# Minibinder design against uncharacterized protein R02472

The target was uncharacterized protein R02472 from Rhizobium meliloti.

Target sequence: MRAAAPALSLLLCCTAPANAQQPEPDCRKAVSQMDLNICADQDYRAADAELNKTYRLVVAAMQATDKELGDIDAAYAGALEALKKAQRAWIGYRDGQCELAGFEARGGSMEPMLVSGCLAELTRKRTAELKELMESAEN

Starting minibinder sequence: MFTELPLPKGIEFDTPLELVLFLVNFIKSKGYRPLHFASEDEVFRFRIDDEGREFVYKDGKLYLYDPN

The predicted pose of the binder on its target:
């Protein structure tokens, strides 16, 4: 004889990780202008993060160049400062060029998307330029 | 009046954003300046002026609509 007793086991679900989740569109499917603006900004931020990683490596390479050359003659150092000067000018160029690209849709719904798309494209081009510079310095 | 503009073949897009940016650049290459974007039922519309002209993308094809 077996009495069936209902199991009253309640597993306490550990929920509530401390993470705050922002509502973001699924950029694989997003088609509204609002969502496309968000997705274009995300693409730019990803390109910017990759540029920043690459730039830190190039800074280290130029520091090494300046030490090597400066050990020969102190007047030969200057590669890091030239890199910083070039990067500051490039940022001004990128921001101005992409602001101008957005003017094609000024007053319309697409302006933020076009600005962000331009920023992402120019930023990836710059990353490629810096990678090529670093590869030349290694050879 | 709807006039088809042939698109380049063999280009694939991973996201709607990539497609929309490609279409904007294509429309600009034809001498137009798209101002507004809207989508509904898998149709993309790009208004290009205040006279009601727009580009319409549907089923992989691009059309210029001219109401005049």
């Amino acid at each position: 004889m077996r009495a069936a007793a209902p199991a009253l086991s309640l597993l306490l679900c550990c929920t509530a990780p401390a993470n705050a989740q922002q509502p973001e569109p699924d950029c694989r499917k997003a088609v509204s202008q609002m969502d496309l603006n968000i997705c274009a900004d995300q693409d730019y931020r990803a390109a910017d993060a990759e540029l920043n990683k690459t730039y830190r490596l190039v800074v280290a390479a130029m520091q090494a160049t300046d030490k090597e050359l400066g050990d020969i003659d102190a007047a030969y150092a200057g590669a890091l400062e030239a890199l910083k000067k070039a990067q500051r000018a490039w940022i001004g160029y990128r921001d101005g060029q992409c602001e101008l690209a957005g003017f094609e849709a000024r007053g319309g719904s697409m302006e933020p998307m076009l600005v962000s798309g331009c920023l992402a494209e120019l930023t990836r081009k710059r990353t490629a330029e810096l990678k090529e510079l670093m590869e030349s310095a290694e050879n | 009046m709807f006039t088809e503009l042939p698109l380049p073949k063999g280009i694939e897009f991973d996201t709607p954003l990539e497609l929309v940016l490609f279409l904007v650049n294509f429309i600009k290459s034809k001498g137009y300046r798209p101002l507004h974007f809207a989508s509904e039922d898998e149709v993309f519309r790009f208004r290009i002026d205040d006279e009601g002209r727009e580009f319409v993308y549907k089923d992989g094809k691009l059309y210029l609509y001219d109401p005049n």

All structures and binding effects described here were computed rather than measured.

## Strand 2, the preceding loop and other sites

In round 1, the binder was changed by putting lysine in place of Leu35, on its second strand, and predicted binding was enhanced. The leucine had rested against the target's Ala105, with its main chain hydrogen-bonded to that of the target's Ser109. Lysine kept these interactions and extended the backbone pairing to the target's Met110. Its long hydrocarbon stem can cover an alanine much as leucine does while the charged tip stays in water. The added bond involved only backbone atoms, so the side chain may have helped indirectly, by letting the strand settle better against the target. This design became the current lead.

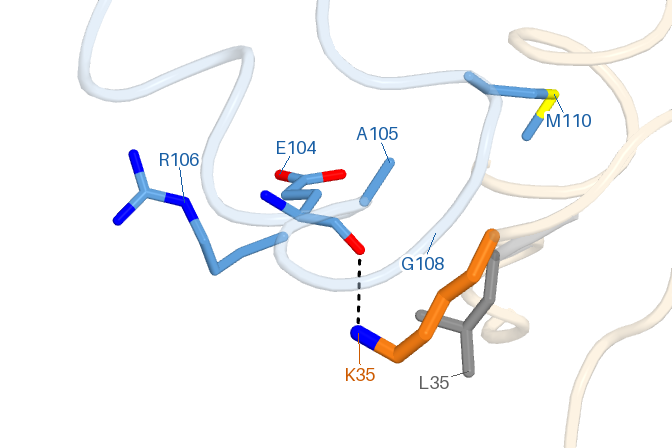
Lysine in place of binder Leu35, with the old side chain in gray, the new one in orange, and target residues Glu104, Ala105, Arg106, Gly108 and Met110 in blue. Only one of the repeated predictions is pictured each time, with dashes for its possible hydrogen bonds; the text goes by what most predictions agree on, which may be fewer bonds.

Round 2 put alanine in place of Pro34, in the binder loop just before that strand, and predicted affinity held at about the level of the current lead. Proline had lain against the target's Met110, whereas the smaller alanine only grazed Glu104, Ala105 and Met110. Elsewhere, the binder's Phe46 came to rest on Met110 and its Lys28 on Glu104, which may have made up the difference. The substitution was not carried forward.

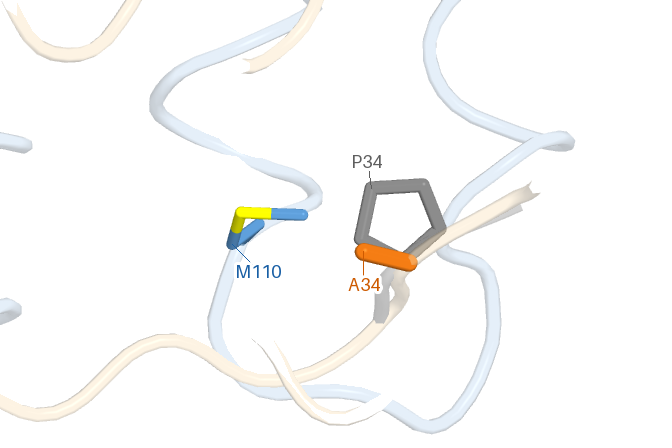
Alanine in place of binder Pro34, beside the target's Met110.

Round 3 combined two substitutions in binder loops, lysine in place of Arg33 and lysine in place of Glu51. The predicted outcome was essentially no change in affinity. Arginine and lysine alike made only marginal contact with the target's Glu104, and position 51 had no steady contact with the target whichever charge it carried. The salt bridge from binder Lys28 to Glu104 disappeared, as did the hydrogen bond from binder Ser39 to the backbone of target Val31, without an evident net cost. Neither substitution was kept.

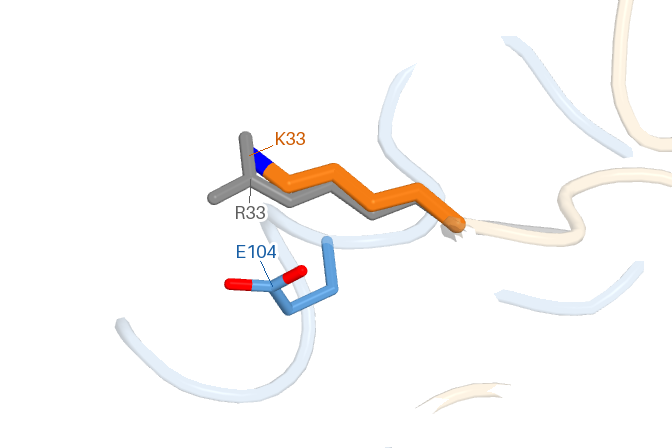
Lysine in place of binder Arg33, near the target's Glu104.

In round 4, with lysine in place of Arg33 as the only substitution, modelled binding was about the same as for the current lead. The exchange preserved the positive charge and the glancing contact with the target's Glu104. The binder's Lys28 lost its salt bridge to that glutamate but still lay against it. Together with round 3, this suggested that the charge reversal at position 51 had also mattered little. Arg33 stayed.

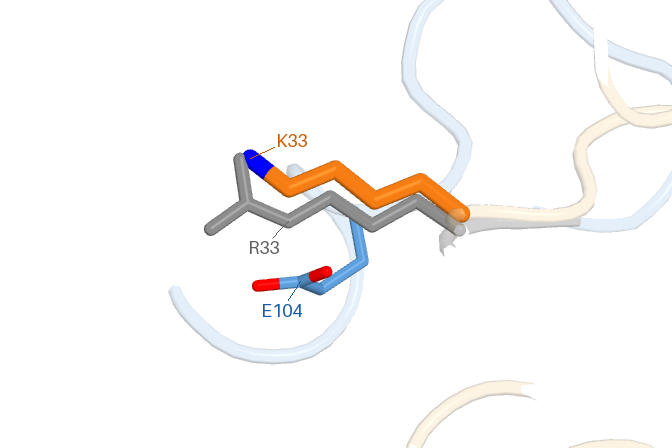
The target's Glu104, shown with lysine in place of binder Arg33.

Round 5 engineered isoleucine in place of Lys35 and asparagine in place of His36 into strand 2, and the binder was predicted to be a looser partner for the target. Isoleucine preserved the contact with target Ala105 and the backbone pairing with Ser109 and Met110. Asparagine gave up histidine's contact with target Gly108, but kept the hydrogen bond to the Ser109 backbone and made a further one to that residue.

Farther along the strand, binder Phe37 lost its backbone hydrogen bond to Ser109, and binder Ser39 its bond to target Val31. New contacts from the binder's Lys28 and Arg33 to Glu104 evidently did not compensate. The strand may have sat less well as a whole, although this round could not assign the loss to either substitution. The pair was dropped.

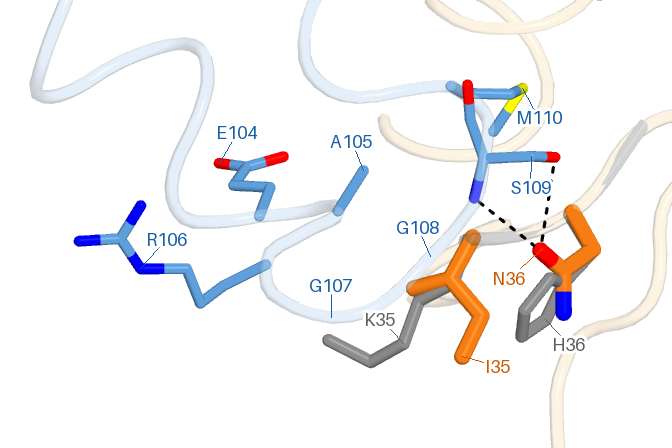
Isoleucine in place of binder Lys35 and asparagine in place of His36, alongside the target stretch from Glu104 to Met110.

In round 6, the binder received valine in place of Pro34 in the loop and isoleucine in place of Phe44 on strand 3. What followed was a large impairment of predicted binding. Valine still met the target's Met110, but isoleucine had no lasting contact with the target, whereas the longer phenylalanine had reached Val31. Binder Lys35 lost its contact with Ala105 and its backbone bond to Ser109, and binder Val24 came away from Met110, although Phe37 gained a contact with target Met113. A loop no longer stiffened by proline, the missing aromatic ring, or both could have been responsible. The current lead was unchanged.

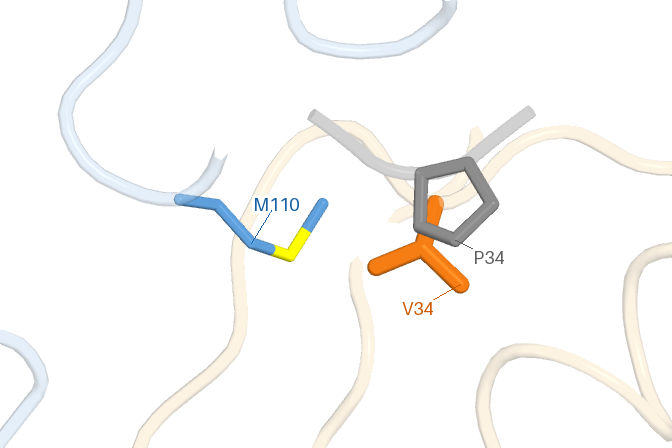
Valine in place of binder Pro34, next to the target's Met110.

## Positions 35 and 36 along the target loop

Round 7 introduced leucine in place of the binder's His36, and computed affinity decreased as a result. Histidine had lain against the target's Gly108 and hydrogen-bonded to the backbone of Ser109. Leucine, whose side chain cannot form hydrogen bonds, merely brushed Ser109 and Met110. The binder also lost the contacts of Val24 with Met110 and Lys35 with Ala105, along with the Lys28 salt bridge, while its Arg33 gained bonds to the backbone of target Phe103 and Glu104. The likely lesson was that the backbone of this target loop favors a polar partner at position 36. Leucine was not adopted.

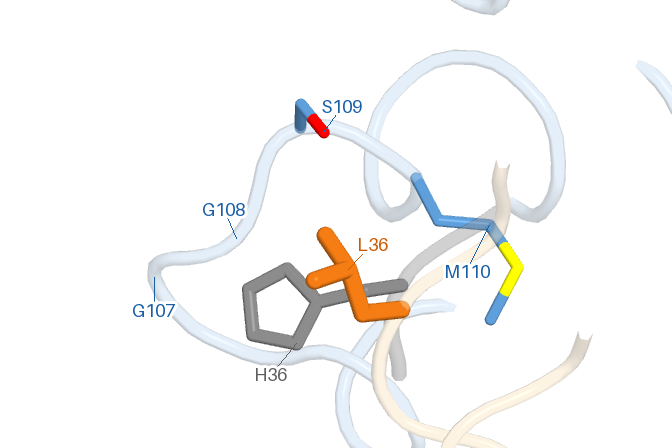
Leucine in place of binder His36, with target residues Gly107, Gly108, Ser109 and Met110.

Round 8 tested isoleucine in place of the binder's Lys35 on its own. The prediction was a slight loss of affinity. Isoleucine made the same contacts as lysine with the target's Ala105, Ser109 and Met110. Binder Ser39 lost its hydrogen bond to target Val31, but that had also happened without penalty in round 3, so the contacts did not clearly explain the result. Lys35 was retained.

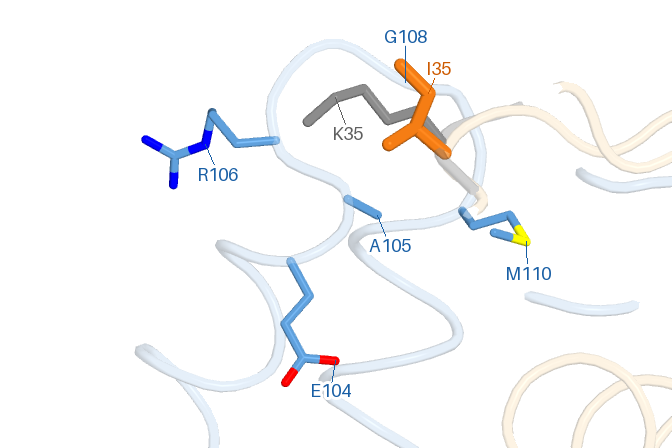
Isoleucine in place of binder Lys35, with target residues Glu104, Ala105, Arg106, Gly108 and Met110.

With proline in place of Lys35 in round 9, binding was predicted to be far weaker than for the current lead. The backbone pairing with the target's Ser109 and Met110 vanished, as did the contact with Ala105, leaving proline simply resting on Met110. Its binder neighbors suffered too, with Pro34 parting from Met110 and His36 from Gly108. Binder Arg33 found the backbone of target Phe103 and Glu104, while Lys28 lost its salt bridge. Proline has no amide hydrogen to donate and its ring restricts the main chain, which probably made it incompatible with the pairing that leucine, lysine and isoleucine had all supported. It was discarded.

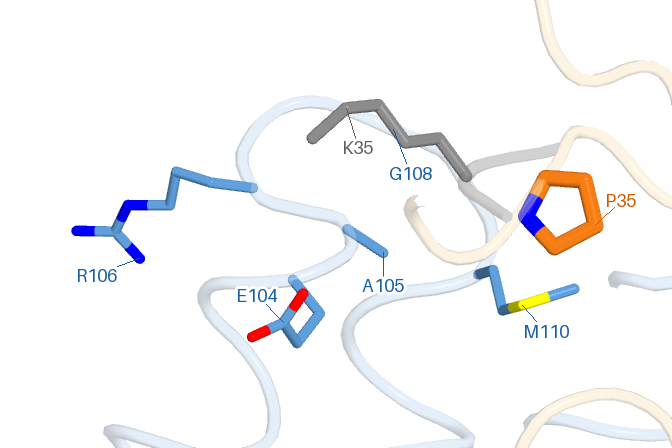
Proline in place of binder Lys35, facing target residues that include Ala105, Gly108 and Met110.

## Helix 1 and the strands

Round 10 built in alanine in place of Val24 on helix 1 and serine in place of Arg47 on strand 3, making the binder a slightly tighter partner in the prediction. Valine had pressed against the target's Met110, while alanine only skimmed Met110 and Leu114. Position 47 had no stable target contact before or after. Binder Phe46 now met Met110, and Lys28 lay against Glu104. A smaller residue on the helix may have let the surroundings of Met110 rearrange, but neither substitution was tested alone, so neither could take the credit. Both passed into the new current lead.

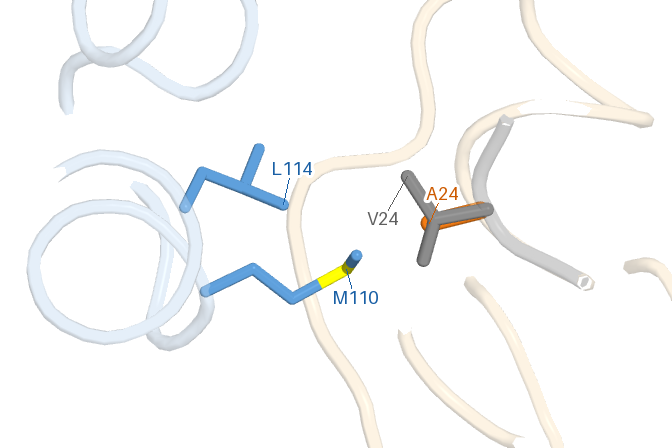
Alanine in place of binder Val24, near the target's Met110 and Leu114.

In round 11, that binder was changed by placing asparagine in place of His36, and a slight enhancement of modelled binding followed. The contact with target Gly108 went, but the hydrogen bond to the Ser109 backbone remained. Set beside the leucine result, this suggested that hydrogen bonding mattered more here than bulk, though the contacts did not show why asparagine edged out histidine. The same substitution had been part of the unfavorable pair in round 5, where it had Ile35 as a neighbor and lacked the round 10 changes, so its effect may depend on context. Asn36 joined the current lead.

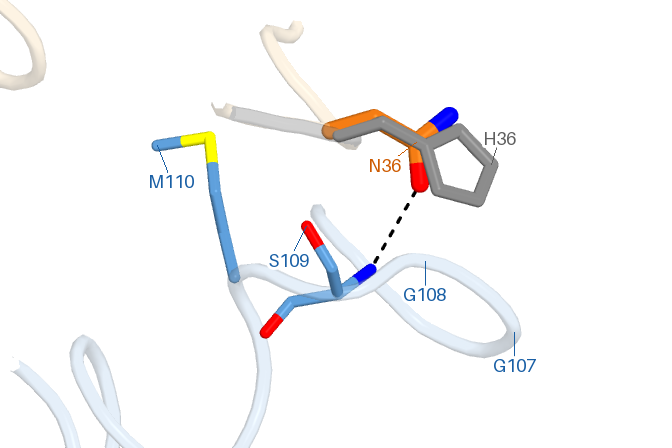
Asparagine in place of binder His36, beside the target stretch from Gly107 to Met110.

Round 12 put tryptophan in place of Ser39, farther along the binder's strand 2, and predicted affinity fell. Both residues lay against the target's Val31, so the much larger ring found no additional partner. Binder Lys35 gained a hydrogen bond to the backbone of Glu104, while Arg33 lost its contact with that residue. Accommodating the bulky indole may have shifted the strand with little in return. Ser39 was kept.

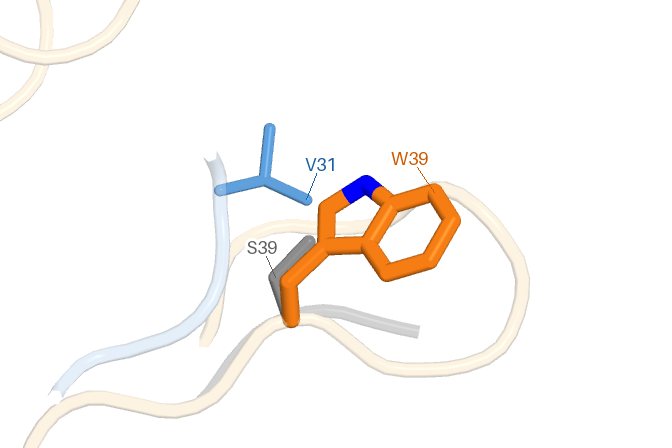
Tryptophan in place of binder Ser39, with the target's Val31.

## The start of helix 1

Round 13 tried valine in place of Thr15, in the loop leading into the binder's helix. The computed outcome was no appreciable change in affinity. Threonine had only just reached the target's Cys27, and the similarly shaped valine made equally faint contact with Cys27 and Arg28. Binder Arg33 traded its contact with Glu104 for a hydrogen bond to the backbone of target Phe103. Exchanging a hydroxyl for a methyl group seemed to matter little at this rim position, and Thr15 stayed.

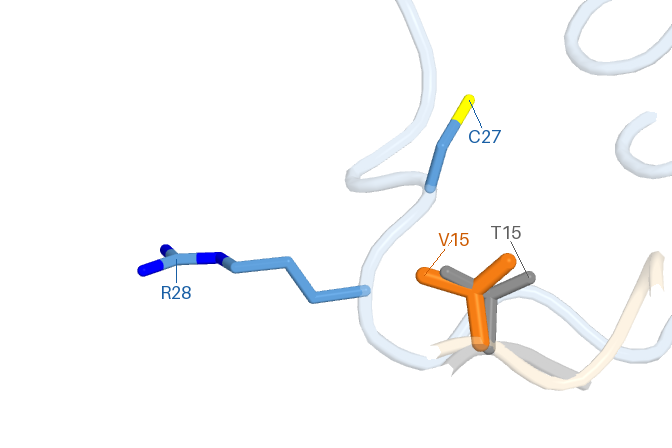
Valine in place of binder Thr15, near the target's Cys27 and Arg28.

With phenylalanine in place of Leu17 on helix 1 in round 14, the binder was expected to bind far more weakly than the current lead. Leucine had nestled among the target's Leu36, Cys39, Ala40 and Met113, a nonpolar patch formed by helices. Phenylalanine touched all of these and also reached Asp43. Around it, binder Pro16 lost contact with target Arg28 and Ala30, Leu21 moved from Met113 to Gly117, and Thr15 came against Arg28. The ring was probably too large for the site and displaced the helix, so that touching more of the target did not mean fitting it better. Leu17 was retained.

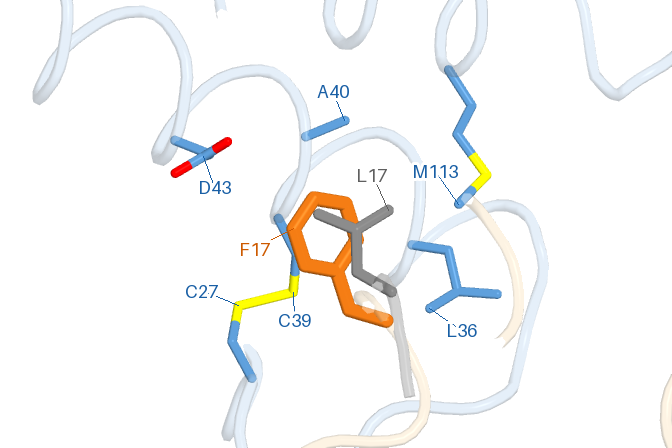
Phenylalanine in place of binder Leu17, among target residues Cys27, Leu36, Cys39, Ala40, Asp43 and Met113.

## The whole interface

The best design overall was the one from round 11, with alanine in place of Val24, lysine in place of Leu35, asparagine in place of His36 and serine in place of Arg47. It was predicted to bind far better than the starting design, and its interface was modelled with confidence.

Final sequence: MFTELPLPKGIEFDTPLELVLFLANFIKSKGYRPKNFASEDEVFRFSIDDEGREFVYKDGKLYLYDPN

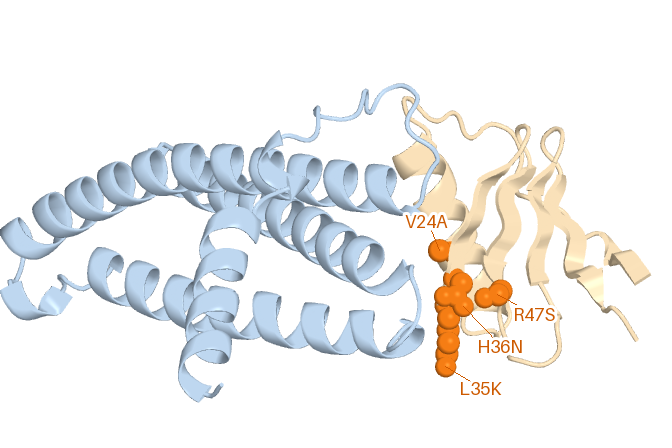
The whole final complex, with the target in pale blue, the binder in pale orange and the side chains that differ from the start as orange spheres.

The predictions favored a binder whose strand paired with the target backbone at Ser109 and Met110. Binder position 35 needed a residue able to make that pairing, and lysine did best of those tried. Position 36 favored a polar side chain, asparagine or histidine, that could bond to the Ser109 backbone.

Nonpolar side chains carried much of the remaining interface. On the binder's helix, leucine suited position 17, flanked by Pro16 against target residues 28 to 31 and by Val20 and Leu21 against Met113. From the strands, Phe37 covered target Gln33, Leu36 and Met110, Phe44 met Val31, and Phe46 met Met110. Of these binder residues, only Leu17 was probed on its own. At the edge, the binder's basic Lys28 and Arg33 formed salt bridges with Glu104, and conservative changes at positions 15 and 33 were tolerated.

The predictions argued most strongly against proline at binder position 35, phenylalanine at 17, and valine at 34 combined with isoleucine at 44. They also disfavored nonpolar leucine at 36 and bulky tryptophan at 39.